The binder covered a surface of a molybdopterin-dependent oxidoreductase from Alphaproteobacteria where strands and adjoining loops presented a mixture of nonpolar, polar and charged residues.

Target sequence: MRRLMQAAALLTLLGAAPSLAQDISVSGQVERPSTLSVDALRALPAVTLDVAHLTSRGMQRATYTGAQLWAVVGAAGLVEPTGRERLQRVVMAQGRDGYAVALAIGELHPDFAGKQVLVAYAQDGQALPALRLIVPGDLHAGRNVRDLVSIEVR

Starting minibinder, 68 residues: QLSPEELKSAMRLMFYLYQLAMQNGQDPEPYEKQMQEYLEQYAKEAGPEAEEYLMDEDELRRRRRRRR

All structures and effects on binding came from computational prediction, and none was measured. Each variant was made from, and compared with, the best design so far, and its replacements were carried forward only where stated.

## Variant 1

The replacement p.Glu32Ile changed a residue of the binder's helix 2 that lay against target Met59. Predicted binding was essentially unchanged. Isoleucine touched target Met59 and Arg61, and binder Glu29 formed a salt bridge with that arginine, but the added contacts brought no evident benefit.

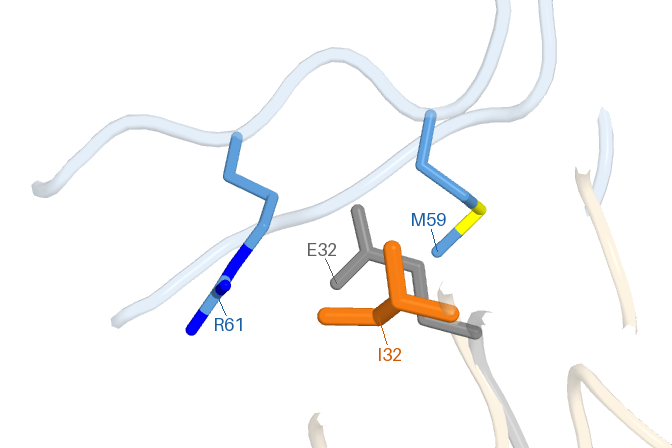
The p.Glu32Ile site, with the old side chain in gray, the new one in orange, and target Met59 and Arg61 in blue. Only one of the repeated predictions is pictured each time, with dashes for its possible hydrogen bonds; the discussion ignores those that don't recur across predictions.

## Variant 2

In p.Arg12Val/p.Leu54Phe, the helix 1 arginine had grazed target Leu139, while the helix 3 leucine had contacted target Leu54 and Ser56. The variant underperformed in silico. Valine remained peripheral, and phenylalanine kept a backbone hydrogen bond to target Ser56 but shifted its packing from that residue to target Thr55. The ring may have fitted less well, although neither replacement was tested alone.

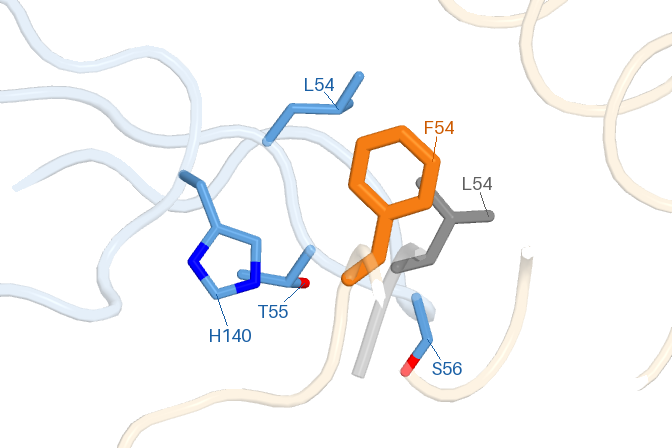
The p.Leu54Phe site beside target Leu54, Thr55, Ser56 and His140.

## Variant 3

The pair p.Phe15Asp/p.Leu54Phe altered the same leucine and a helix 1 ring nestled against target Met59, Gly137, Asp138 and Leu139. It was predicted to weaken binding. Of those partners, aspartate retained only Leu139. Binder Phe54 lacked the backbone bond to target Ser56, although binder Gln19 gained one to target Ala52. A short, charged side chain probably suited this largely nonpolar site poorly, but its share was not isolated.

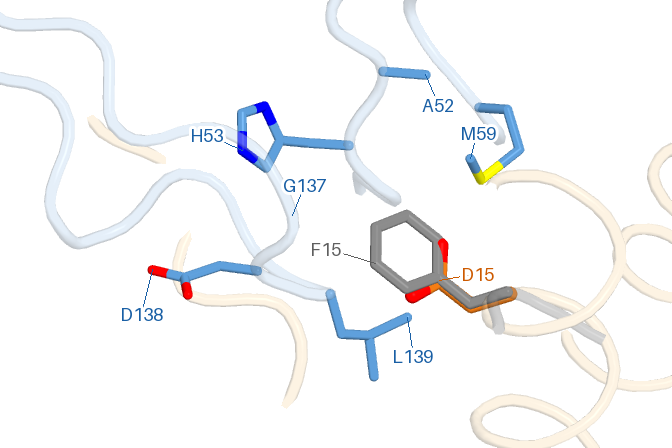
The p.Phe15Asp site among target Ala52, Met59, Gly137, Asp138 and Leu139.

## Variant 4

Before p.Met35Gln/p.Tyr53Trp, the helix 2 methionine rested on target Leu54 and Met59, and the helix 3 tyrosine met target His140 through packing and a backbone hydrogen bond. This variant was predicted to bind more tightly, and both replacements were kept. The earlier contacts persisted, and tryptophan also reached target Leu54 and Leu139. Its larger ring plausibly buried more nonpolar surface, though glutamine may also have contributed.

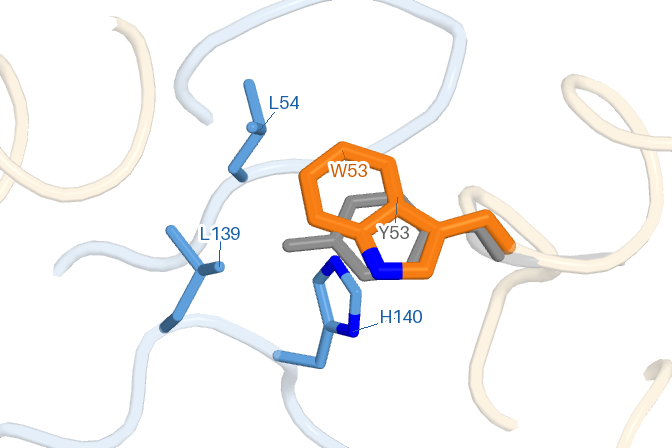
The p.Tyr53Trp site with target Leu54, Leu139 and His140.

## Variant 5

The replacements p.Glu57Arg/p.Arg68Leu affected a helix 4 glutamate then touching target Asn144 and Arg146, and the terminal arginine, which brushed target Asp97. The variant performed comparably in silico. Binder Arg57 lay against target Tyr99, Leu68 found no steady partner, and neighbouring helix 4 contacts rearranged, suggesting an adaptable region.

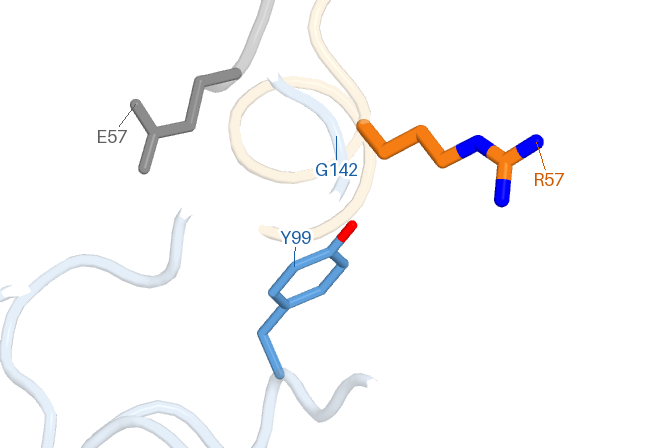
The p.Glu57Arg site near target Tyr99 and Gly142, with the old binder laid onto the new pose.

## Variant 6

In helix 1, p.Ser9Ala replaced a serine with no lasting target contact. Predicted binding stayed about the same. Alanine was equally uninvolved, which probably explained why the hydroxyl was dispensable.

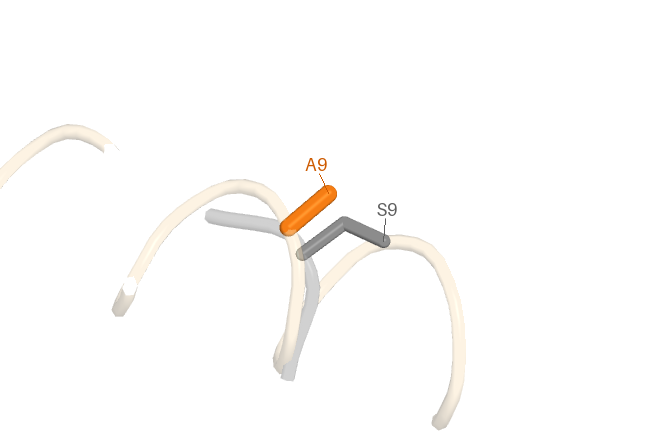
The p.Ser9Ala site, with no target residue near enough to be drawn.

## Variant 7

With p.Gln35Trp, an indole replaced the glutamine lying on target Leu54 and Met59. The change was predicted to destabilize the complex severely. Tryptophan kept both partners and added target Gly58, but binder Met11, Glu32 and Leu54 lost contact with target Leu54, Met59 and Thr55, respectively. Its bulk apparently disturbed the surrounding packing.

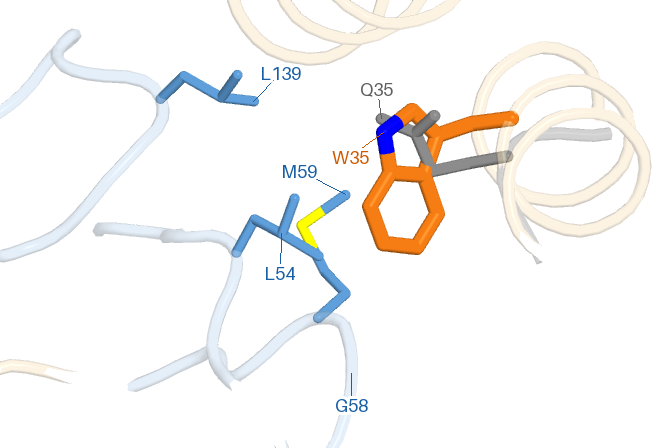
The p.Gln35Trp site against target Leu54, Gly58, Met59 and Leu139.

## Variant 8

In p.Tyr18Asn/p.Arg65Lys, the helix 1 tyrosine had covered target Ala52 and Met59, and the helix 4 arginine had formed a salt bridge with target Asp97. Weaker binding was predicted. Lysine preserved the bridge, whereas asparagine scarcely reached the tyrosine's partners. Among other shifts, binder Met22 left target Arg61. Loss of the ring's packing was a likely but unisolated cause.

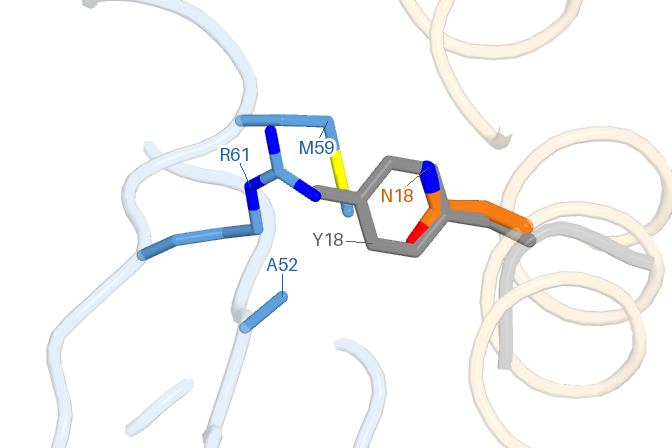
The p.Tyr18Asn site with target Ala52, Met59 and Arg61.

## Variant 9

The pair p.Arg65Asn/p.Arg68Tyr removed two arginines, the first paired with target Asp97 and the second only skimming it. The variant was roughly equivalent by the score. Asparagine hydrogen-bonded to that aspartate, perhaps compensating for the salt bridge, while tyrosine made no persistent contact.

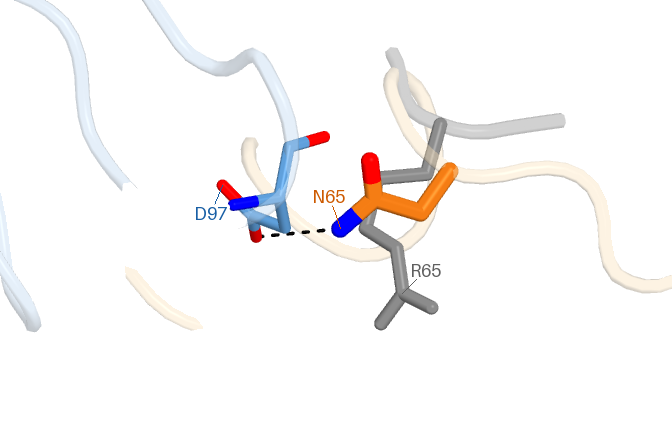
The p.Arg65Asn site beside target Asp97.

## Variant 10

The replacement p.Phe15Tyr added a hydroxyl to the ring seated on target Met59 and Gly137 to Leu139. It had no appreciable effect on predicted binding. Tyrosine retained that packing and hydrogen-bonded to the backbone of target Ala52 and Asp138. These bonds may merely have repaid the cost of removing water from the hydroxyl.

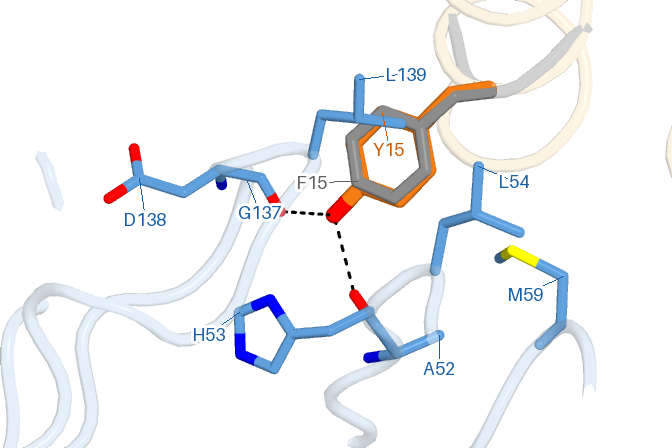
The p.Phe15Tyr site among target Ala52, Met59, Gly137, Asp138 and Leu139.

## Variant 11

In p.Phe15Glu/p.Leu54Thr, the same ring was replaced along with the leucine then spanning target Leu54, Thr55 and Ser56. The variant was far inferior by the score. It could not be placed reliably on the target, so its contacts were unknown. Making two nonpolar contact residues polar probably removed too much packing.

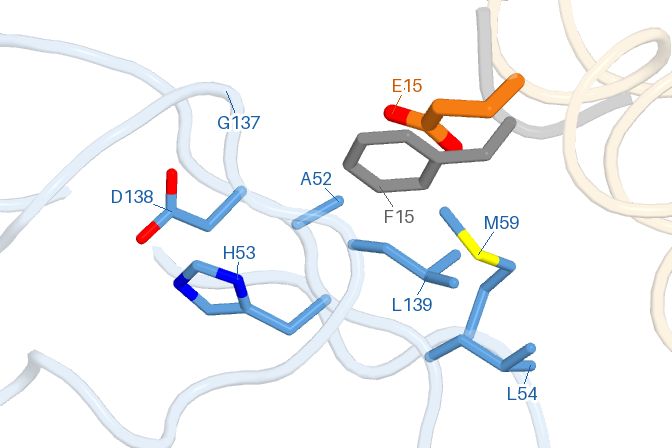
The p.Phe15Glu site near target Ala52, Met59 and Leu139, with the variant laid onto the earlier design's pose.

## Variant 12

In helix 2, p.Ala43Gln lengthened a residue that had no stable contact with the target. It was predicted to strengthen binding and was carried forward. Glutamine hydrogen-bonded to the backbone of target Ser56, while binder Leu54 lost its own backbone bond there and its contact with target Thr55. The amide's reach to this loop apparently outweighed those losses.

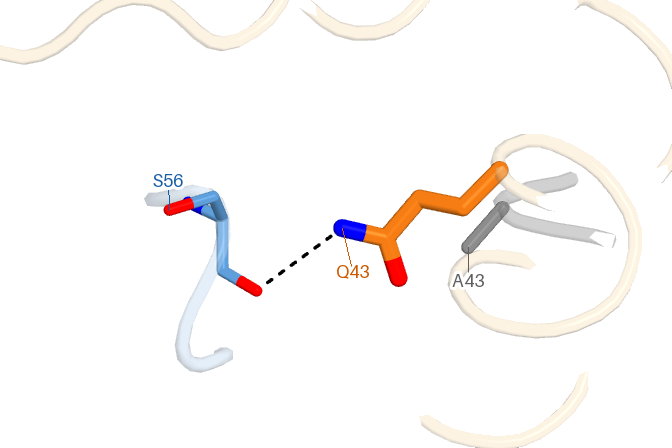
The p.Ala43Gln site next to target Ser56.

## Variant 13

The replacement p.Gln35Ile put a branched side chain where glutamine touched target Leu54 and Met59. The complex was predicted to be about as stable as before. Isoleucine retained only the methionine contact, and binder Met11 left target Leu54. The position seemed to accept moderately sized residues of either polarity.

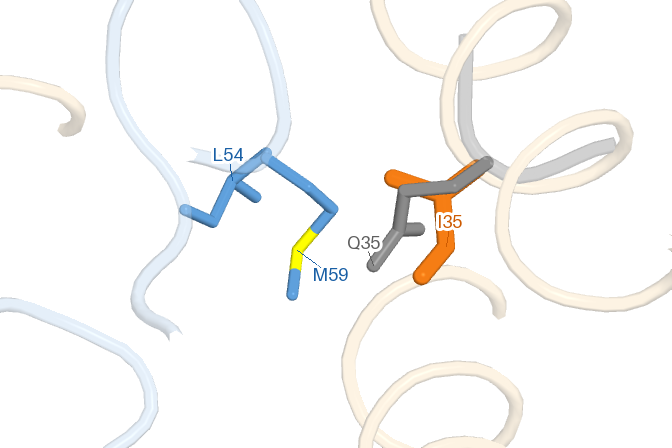
The p.Gln35Ile site with target Leu54 and Met59.

## Variant 14

In p.Phe15Met/p.Gln43Met, methionines replaced the ring on target Met59 and Gly137 to Leu139, and the amide bonded to target Ser56. This variant was predicted to bind more weakly. Binder Met15 touched target His53, Met59 and Leu139 but not Gly137 or Asp138, and binder Met43 lacked the hydrogen bond. Either loss could have been responsible.

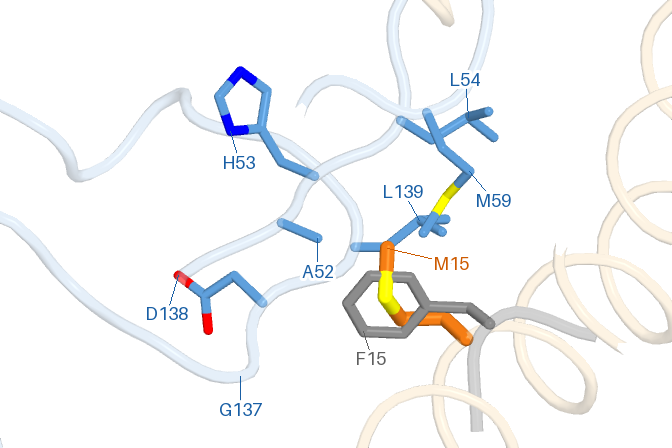
The p.Phe15Met site among target His53, Met59, Gly137, Asp138 and Leu139.

## Variant 15

The pair p.Leu17Lys/p.Pro28Asp changed a helix 1 leucine without a steady target partner and a helix 2 proline in marginal contact with target Arg61. It outperformed the best design so far in silico, and both replacements were retained. Aspartate formed a salt bridge with that arginine, while lysine stayed out of the interface. Binder Phe15, Met22 and Glu57 gained contacts with target His53, Ala52 and Tyr99, respectively. Charge pairing was a plausible cause, although the two replacements were not separated.

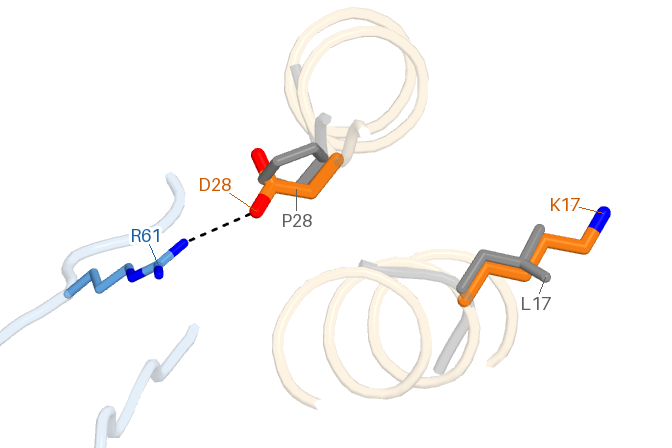
The p.Leu17Lys/p.Pro28Asp sites, shown with target Arg61.

## Variant 16

In p.Arg12Phe/p.Phe15Met, the arginine had grazed target Leu139, and the phenylalanine had contacted target Ala52, His53, Met59 and Gly137 to Leu139. The pair was predicted to weaken binding greatly. Binder Phe12 reached target Leu54, Leu139 and His140, but binder Trp53 lost target Leu139, and binder Met15 missed target Gly137 and Asp138. Binder Glu57 also approached the like-charged target Asp97. The new ring may have competed with the tryptophan without making up for the old one.

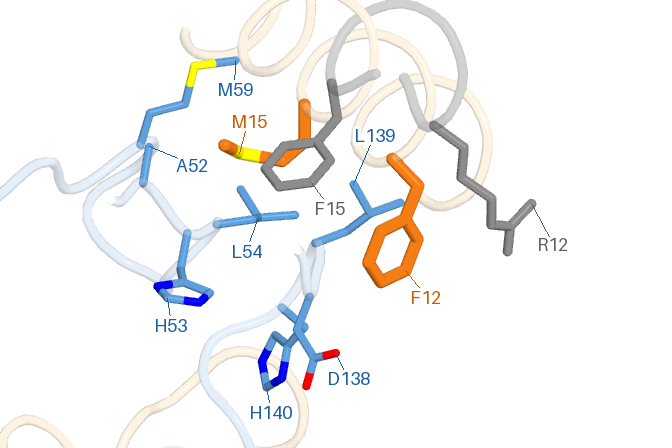
The p.Arg12Phe/p.Phe15Met sites with target Leu54, Met59, Asp138, Leu139 and His140.

## What the target favored

The best design overall was variant 15, which carried p.Leu17Lys/p.Pro28Asp/p.Met35Gln/p.Ala43Gln/p.Tyr53Trp. Its interface was modelled with confidence, and it was predicted to bind far more tightly than the starting design.

Final sequence: QLSPEELKSAMRLMFYKYQLAMQNGQDDEPYEKQQQEYLEQYQKEAGPEAEEWLMDEDELRRRRRRRR

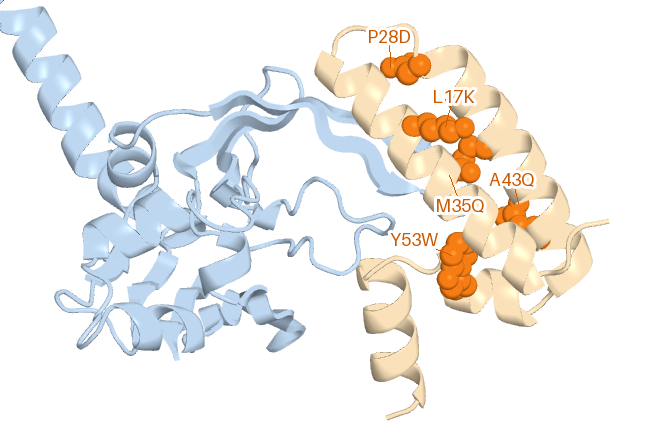
The whole final complex, with the target in pale blue, the binder in pale orange, and side chains that differ from the start as orange spheres.

The predictions favored a largely nonpolar core over target Ala52, Leu54, Met59 and the Gly137 to His140 loop. On the binder, this meant phenylalanine or tyrosine at position 15, tyrosine at 18, tryptophan at 53 and leucine at 54, although most of that evidence came from paired replacements. Around the core, they favored glutamine at 43 to bond with the backbone of target Ser56 and, less certainly, aspartate at 28 opposite target Arg61. Binder helix 4 supplied adaptable contacts with target Asp97, Tyr99 and Arg146.

The predictions argued against a residue as bulky as tryptophan at binder position 35, and against combinations that removed the ring at 15 or 18 or the leucine at 54. They did not reliably reward extra contacts alone.